# Designing a minibinder against a Strongyloidea HEAT repeat protein

The surface this binder covers lies at the start of a HEAT repeat protein from Strongyloidea, across two helices and their adjoining loops. It has a largely hydrophobic middle, a cluster of acidic side chains at one end and basic ones at the other.

The target sequence, possibly one domain of the protein: MVHQNWEALINRFHDEELEVRIEAVKVVAQMVRVSKTFVYRRVRQQMWPLVEKWMREASTHTYSSTSAAYKYQLTILQNIADIFIGIDTVPEDVQMVLKLLSLYTTKMGNPQLKKEAESSKKRLEEYLEEKKKSAEEEMR

The starting design, an 88-residue helical minibinder: MSNFEKRLKEILNAFDKFASLEDKLEFLKALRRFVDVAEKFDNYDLIEEFFGLDPNGDFKEQLERLKKQIDDEEKELEKEIEKEKKKQ

The predicted pose of the binder on its target:
């Protein structure tokens, strides 16, 4: 049952109304907190390609702080670390997300977007280090 | 009980048994805002697909019952959270 509802939610990342996408991201963020890793494939294979493409293209634009586009950028940046940590993602995926975040930390003129991207970058880097430490302990 | 009422309860019952009451409440709040934004943009297919509304039934009546069910579940969780706080 949850898998069928999940498919409907993921399909909303094609929705032309960015306000729908904003609320869909928030639902995904909460869902991974209450239902851990079972959604990994859907986040990684279905949601991420759409979000990444949009965010990469959007990184070169300046939007009004009242626009849906700005709010979507902000919402993604505020939730992306929680989502990928929540699905217990692999180091390769972390590197993939960090690559997108670099567009928002290095050449981003908007200070709030830059701040949120730096916060998410730090959280994902810490997560990556914890994964390395755990893997080394298991090999001992 | 209607199909969508069963489906919402199945979603809530499928949560990780260790998920906190507060996380469940925040999920329901996010879900309610999602229903509201879908309604705002007349994205009825989204609501029907996600919650399993009966396409042969009255959509508006089902939507209002769905909203009430989500709100009632929120209230129950809020009461349960308050009880937990009083034991501390």
């Amino acid at each position: 049952m949850v898998h069928q509802n999940w498919e409907a939610l993921i399909n909303r990342f094609h929705d032309e109304e960015l306000e729908v996408r904003i609320e869909a991201v928030k639902v995904v963020a909460q869902m991974v907190r209450v239902s851990k890793t079972f959604v990994y494939r859907r986040v990684r294979q279905q949601m991420w390609p759409l979000v990444e493409k949009w965010m990469r293209e959007a990184s070169t634009h300046t939007y009004s702080s009242t626009s849906a586009a700005y709010k979507y950028q902000l919402t993604i940046l505020q939730n992306i670390a929680d989502i990928f940590i929540g699905i217990d993602t692999v180091p390769e995926d972390v590197q993939m997300v960090l690559k997108l975040l670099s567009l928002y930390t290095t050449k981003m003129g908007n200070p709030q977007l830059k701040k949120e991207a730096e916060s998410s970058k730090k959280r994902l880097e810490e997560y990556l280090e914890e994964k390395k430490k755990s893997a080394e302990e298991e090999m001992r | 009980m209607s199909n969508f009422e069963k489906r919402l309860k199945e979603i809530l019952n499928a949560f990780d048994k260790f998920a906190s009451l507060e996380d469940k409440l925040e999920f329901l709040k996010a879900l309610r805002r999602f229903v509201d934004v879908a309604e705002k943009f007349d994205n009825y297919d989204l609501i029907e697909e996600f919650f399993g509304l009966d396409p042969n039934g009255d959509f508006k009546e089902q939507l209002e019952r769905l909203k009430k069910q989500i709100d009632d579940e929120e209230k129950e969780l809020e009461k349960e959270i308050e009880k937990e706080k009083k034991k501390q």

Every structure and outcome here is computed, so even the plausible ones are predictions and not measurements. In each round, a script makes one or more substitutions in the best design so far.

## Round 1: D16S, E26L, F41W and L46P

Binder D16 makes a backbone hydrogen bond with target V34, and E26 grazes target Q30. F41 rests on target E17 and E19, and L46 on target R12.

Together, the substitutions give a far poorer predicted binder, with no reliable placement on the target. Proline may disrupt the binder's third helix, but its effect cannot be separated from the others.

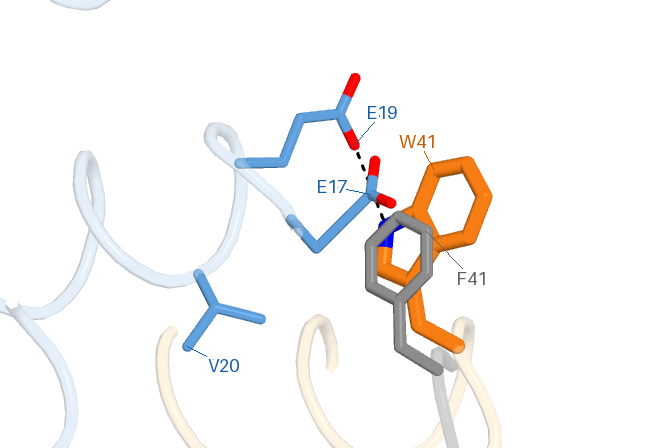
F41W beside target E17, E19 and V20, with the old side chain gray, the new one orange and target residues blue. Throughout, dashed lines are the polar contacts of just the one model drawn; the discussion ignores those that don't recur across predictions.

## Round 2: F27L, V37R, F41Y and L46W

Binder F27 lies against target Q30 and M31, and V37 against target E19, V20 and E23. F41 and L46 cover the target's acidic cluster and R12, respectively.

The predicted effect is negative. The binding geometry is uncertain, so contacts cannot tell us which substitution is responsible.

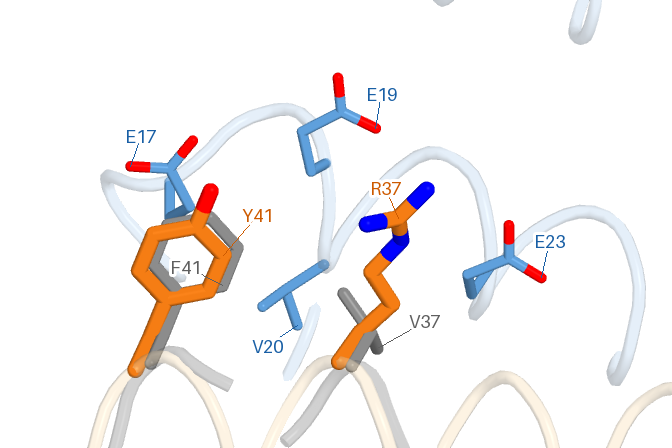
V37R and F41Y with target E17, E19, V20 and E23.

## Round 3: F34H

F34, on the binder's second helix, nestles among target L9, R12, E23, A24 and V27.

The modelled interface deteriorates sharply, leaving no dependable arrangement of the chains. Histidine is smaller and more polar, and probably fills this partly hydrophobic hollow poorly.

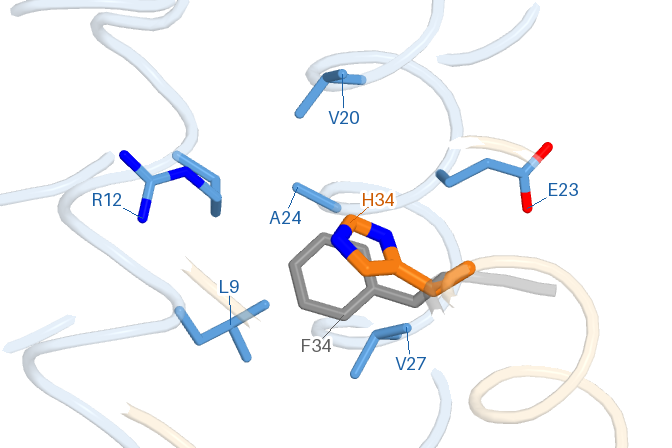
F34H among target L9, R12, V20, E23, A24 and V27.

## Round 4: R33Q

Binder R33, also on the second helix, forms a salt bridge with target E23 while sitting near the positive target K26.

Glutamine is predicted to destabilize the complex. It only brushes E23 and K26, suggesting that the lost attraction outweighs any relief from repulsion.

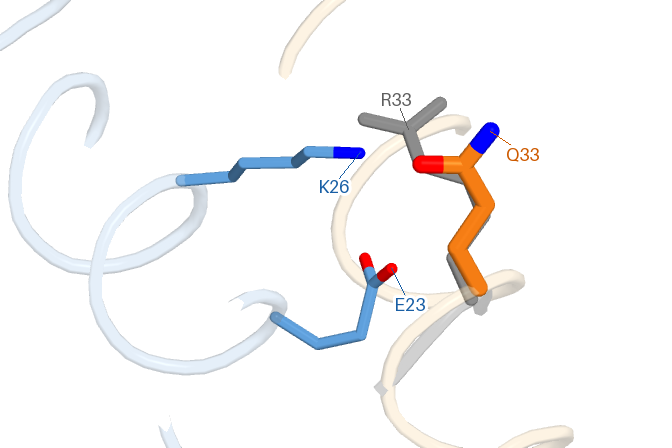
R33Q beside target E23 and K26.

## Round 5: R7S

R7, on the binder's first helix, makes only glancing contact with target Q4 and N5.

The serine variant is a much poorer predicted binder, and its position on the target is unresolved. The arginine's faint contacts do not explain so large a loss.

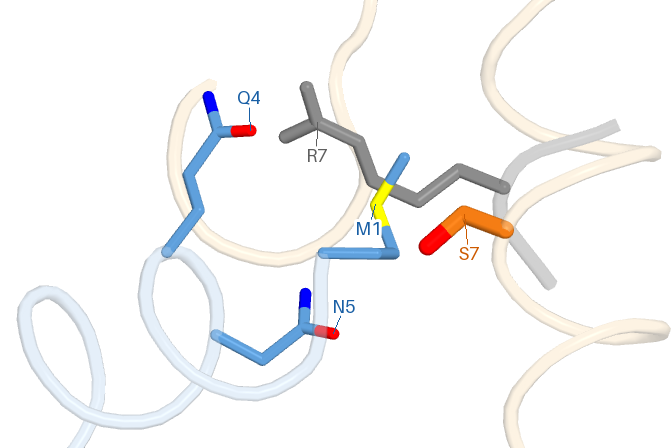
R7S near target M1, Q4 and N5.

## Round 6: N43K

N43 sits in the loop between the binder's second and third helices, hydrogen bonding to target D15.

The modelled interface improves, and this variant replaces the start as the best design so far. K43 forms a salt bridge with target D15 and lies along E17 and V20. A long, positive side chain likely suits this acidic loop.

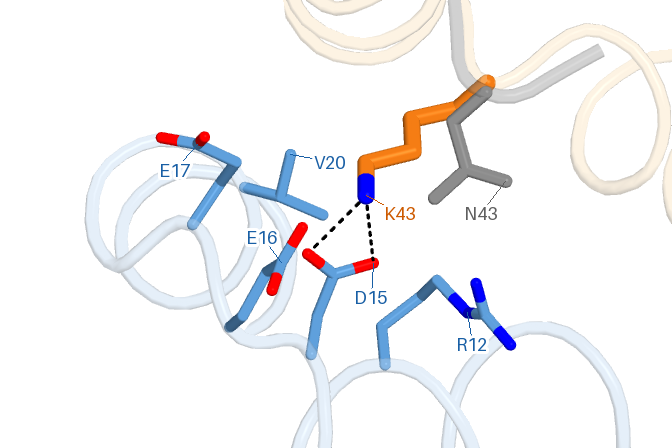
N43K with target R12, D15, E16, E17 and V20.

## Round 7: A14G

A14, at the end of the binder's first helix, has no lasting contact with the target.

The predicted effect is positive, so A14G is carried forward with N43K. G14 just skims target S35, while binder A30 gains contact with target Q30. Removing the methyl group may let the binder settle differently, though the contacts offer little explanation.

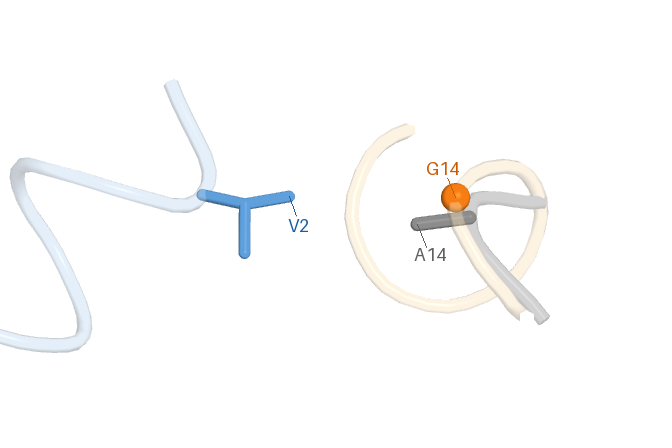
A14G with target V2.

## Round 8: D23N

Binder D23, early in the second helix, leans on the target's R33 and forms a salt bridge with it.

Predicted binding is essentially unchanged, and D23 stays. Asparagine keeps the packing without the salt bridge, which suggests that this charge pair contributes little.

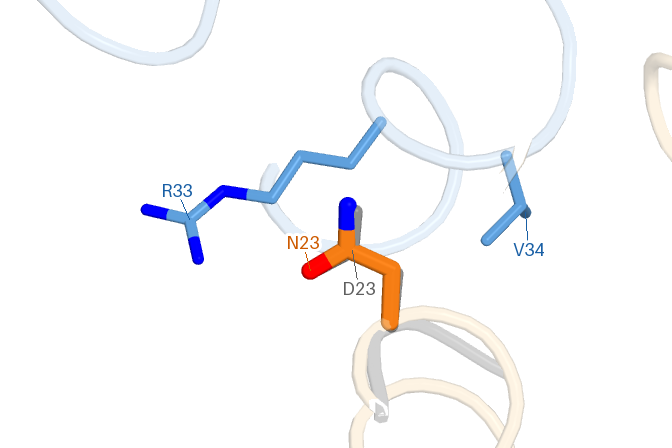
D23N beside target R33 and V34.

## Round 9: R33G

This substitution removes the binder side chain that pairs with target E23 near K26.

The result is a poorer predicted binder. Glycine hardly reaches E23, and binder L46 loses contact with target A8. As with glutamine, the missing salt bridge is a likely cause, and glycine may also loosen the helix.

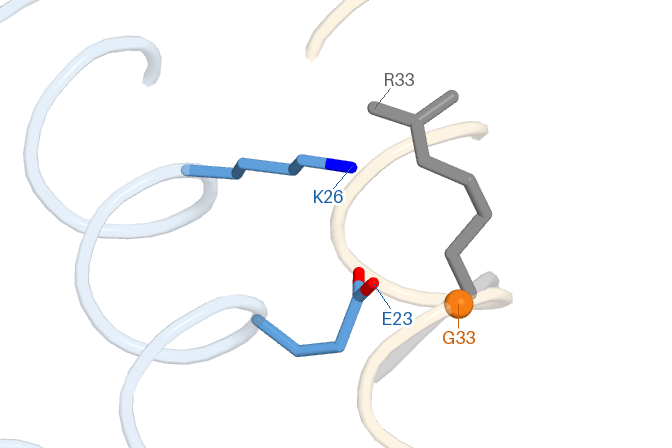
R33G with target E23 and K26.

## Round 10: D23Y

Binder D23, the salt-bridge partner of target R33, now becomes a large aromatic residue.

The modelled interface deteriorates. Y23 still rests on target R33, but the salt bridge is gone and binder A30 no longer packs against target Q30. Since asparagine gives up the same charge without evident cost, tyrosine's bulk is the likelier problem.

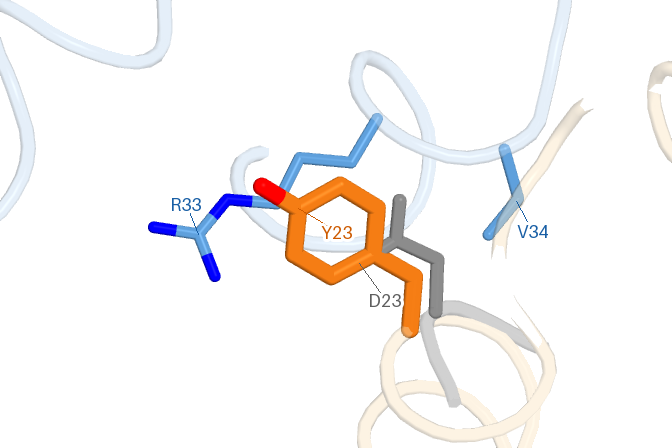
D23Y beside target R33 and V34.

## Round 11: F18K, E26Q, L46W and K86A

Binder L46 lies against target A8 and R12, and E26 grazes target Q30. F18, in a binder loop, and K86, in the fourth helix, make no persistent target contact.

The combination is predicted to stabilize the complex, and all four substitutions join the best design so far. W46 keeps leucine's contacts and adds a hydrogen bond to the backbone of target A8. Q26 still only grazes Q30, while K18 and A86 remain off the interface. Elsewhere, binder F34 reaches target V20, F50 reaches target M1, and K43 comes near the like-charged target R12.

Tryptophan's broad ring and hydrogen-bond donor offer a plausible explanation. However, no variant isolates L46W, and it also appears in the unfavorable combination of round 2.

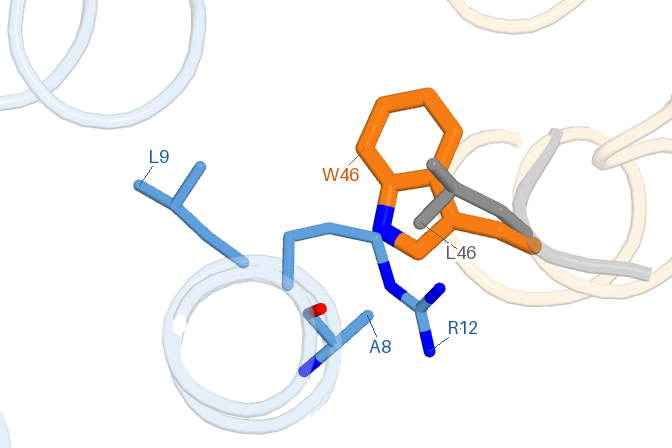
L46W against target A8, L9 and R12.

## Round 12: D23M, A30Y, R33Y and W46I

Binder D23 and R33 form salt bridges with target R33 and E23, respectively. A30 fits against target V27 and Q30, while W46 covers target A8 and R12 and hydrogen bonds to A8.

The predicted effect is strongly negative, and no trustworthy bound structure emerges. The new side chains cannot supply those salt bridges or that hydrogen bond, and Y30 may crowd the interface, but their individual costs are unknown.

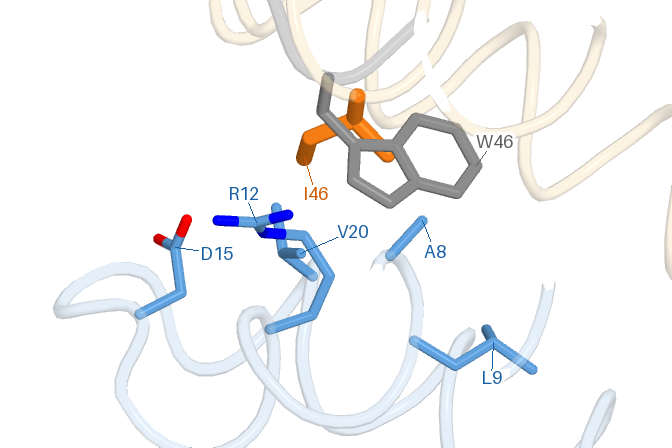
W46I with target A8, L9, R12, D15 and V20.

## Round 13: F27Y

Binder F27, on the second helix, now touches target M1, Q30, M31 and V34.

Adding a hydroxyl makes a poorer predicted binder. Y27 retains Q30, M31 and V34, and binder L31 gains target V27, but both Y27 and binder F50 lose target M1. The polar group may sit badly in this mostly nonpolar patch.

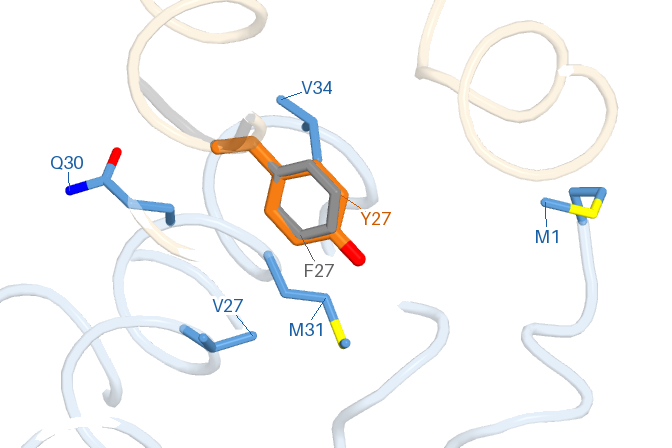
F27Y among target M1, V27, Q30, M31 and V34.

## Round 14: F15V

F15, in the loop after the binder's first helix, rests on target V34.

This change is predicted to destabilize the complex. Valine still touches V34, but binder F27 and F50 both lose target M1. The larger ring may help organize the surrounding hydrophobic cluster.

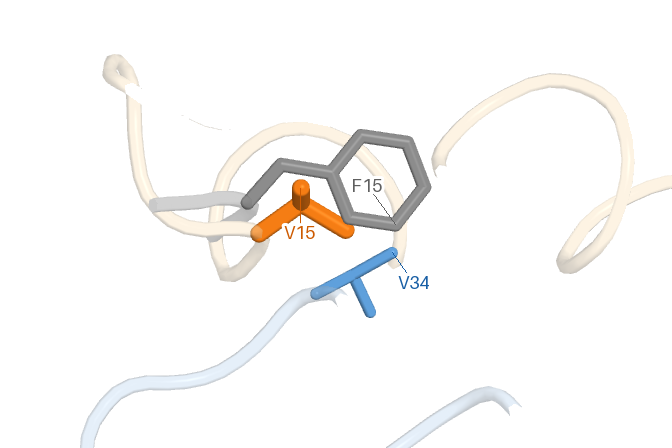
F15V beside target V34.

## Round 15: R33G

Binder R33 still pairs with target E23 near K26, and glycine is now tried alongside the round 11 substitutions.

Again the predicted effect is negative. G33 scarcely contacts E23. Binder Q26 settles against target Q30 and K43 is no longer close to target R12, but these shifts apparently cannot make up for the arginine.

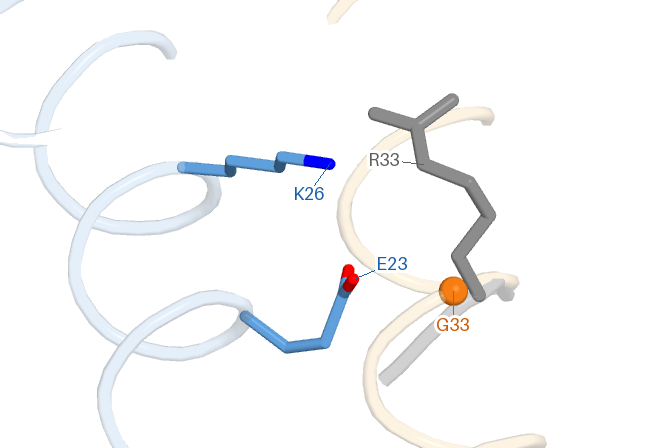
R33G near target E23 and K26.

## Round 16: F41K

F41, at the end of the binder's second helix, lies over target E17, E19 and V20.

The predicted effect is about neutral, so F41 stays. Lysine keeps the packing and adds salt bridges to target E17 and E19, while binder K43 gains contact with target E17 and parts from R12. However, binder R33 and K40 lose their salt bridges to target E23 and E19, so gains and losses may cancel.

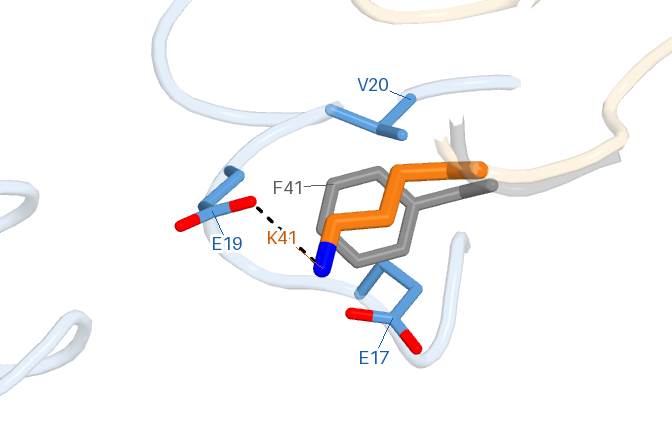
F41K with target E17, E19 and V20.

## The final design

The best design overall comes from round 11 and carries A14G, F18K, E26Q, N43K, L46W and K86A. It is a far better predicted binder than the start, with a confidently modelled interface.

Its sequence: MSNFEKRLKEILNGFDKKASLEDKLQFLKALRRFVDVAEKFDKYDWIEEFFGLDPNGDFKEQLERLKKQIDDEEKELEKEIEKEKAKQ

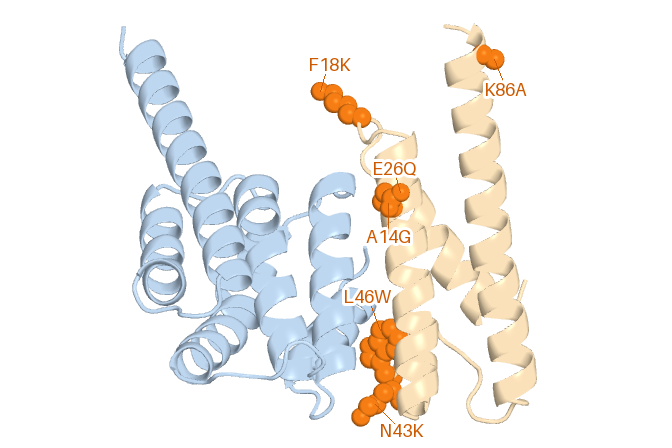
The final complex, with the target pale blue, the binder pale orange and side chains that differ from the start as orange spheres.

## What this target wants from a binder

The predictions favor a nonpolar, aromatic core: binder F34 between the target helices, F27 against target M1, M31 and V34, and F15 on target V34. Histidine, tyrosine and valine, respectively, weaken predicted binding at those positions.

Toward the acidic end, they favor long, positive side chains, with binder K43 at target D15 and E16, and binder R33 at target E23. Further charge need not help, as lysine at binder position 41 gains some salt bridges while others are lost.

Elsewhere on the binder, they favor glycine at 14 and a compact aspartate or asparagine at 23. They also favor keeping R7, which hydrogen bonds to target Q4 in the final model. W46 fits against target A8 and R12, though its support comes only from a combined change.

The models argue against adding polarity to the aromatic core, trimming binder R7 or R33, and placing a bulky ring at binder position 23.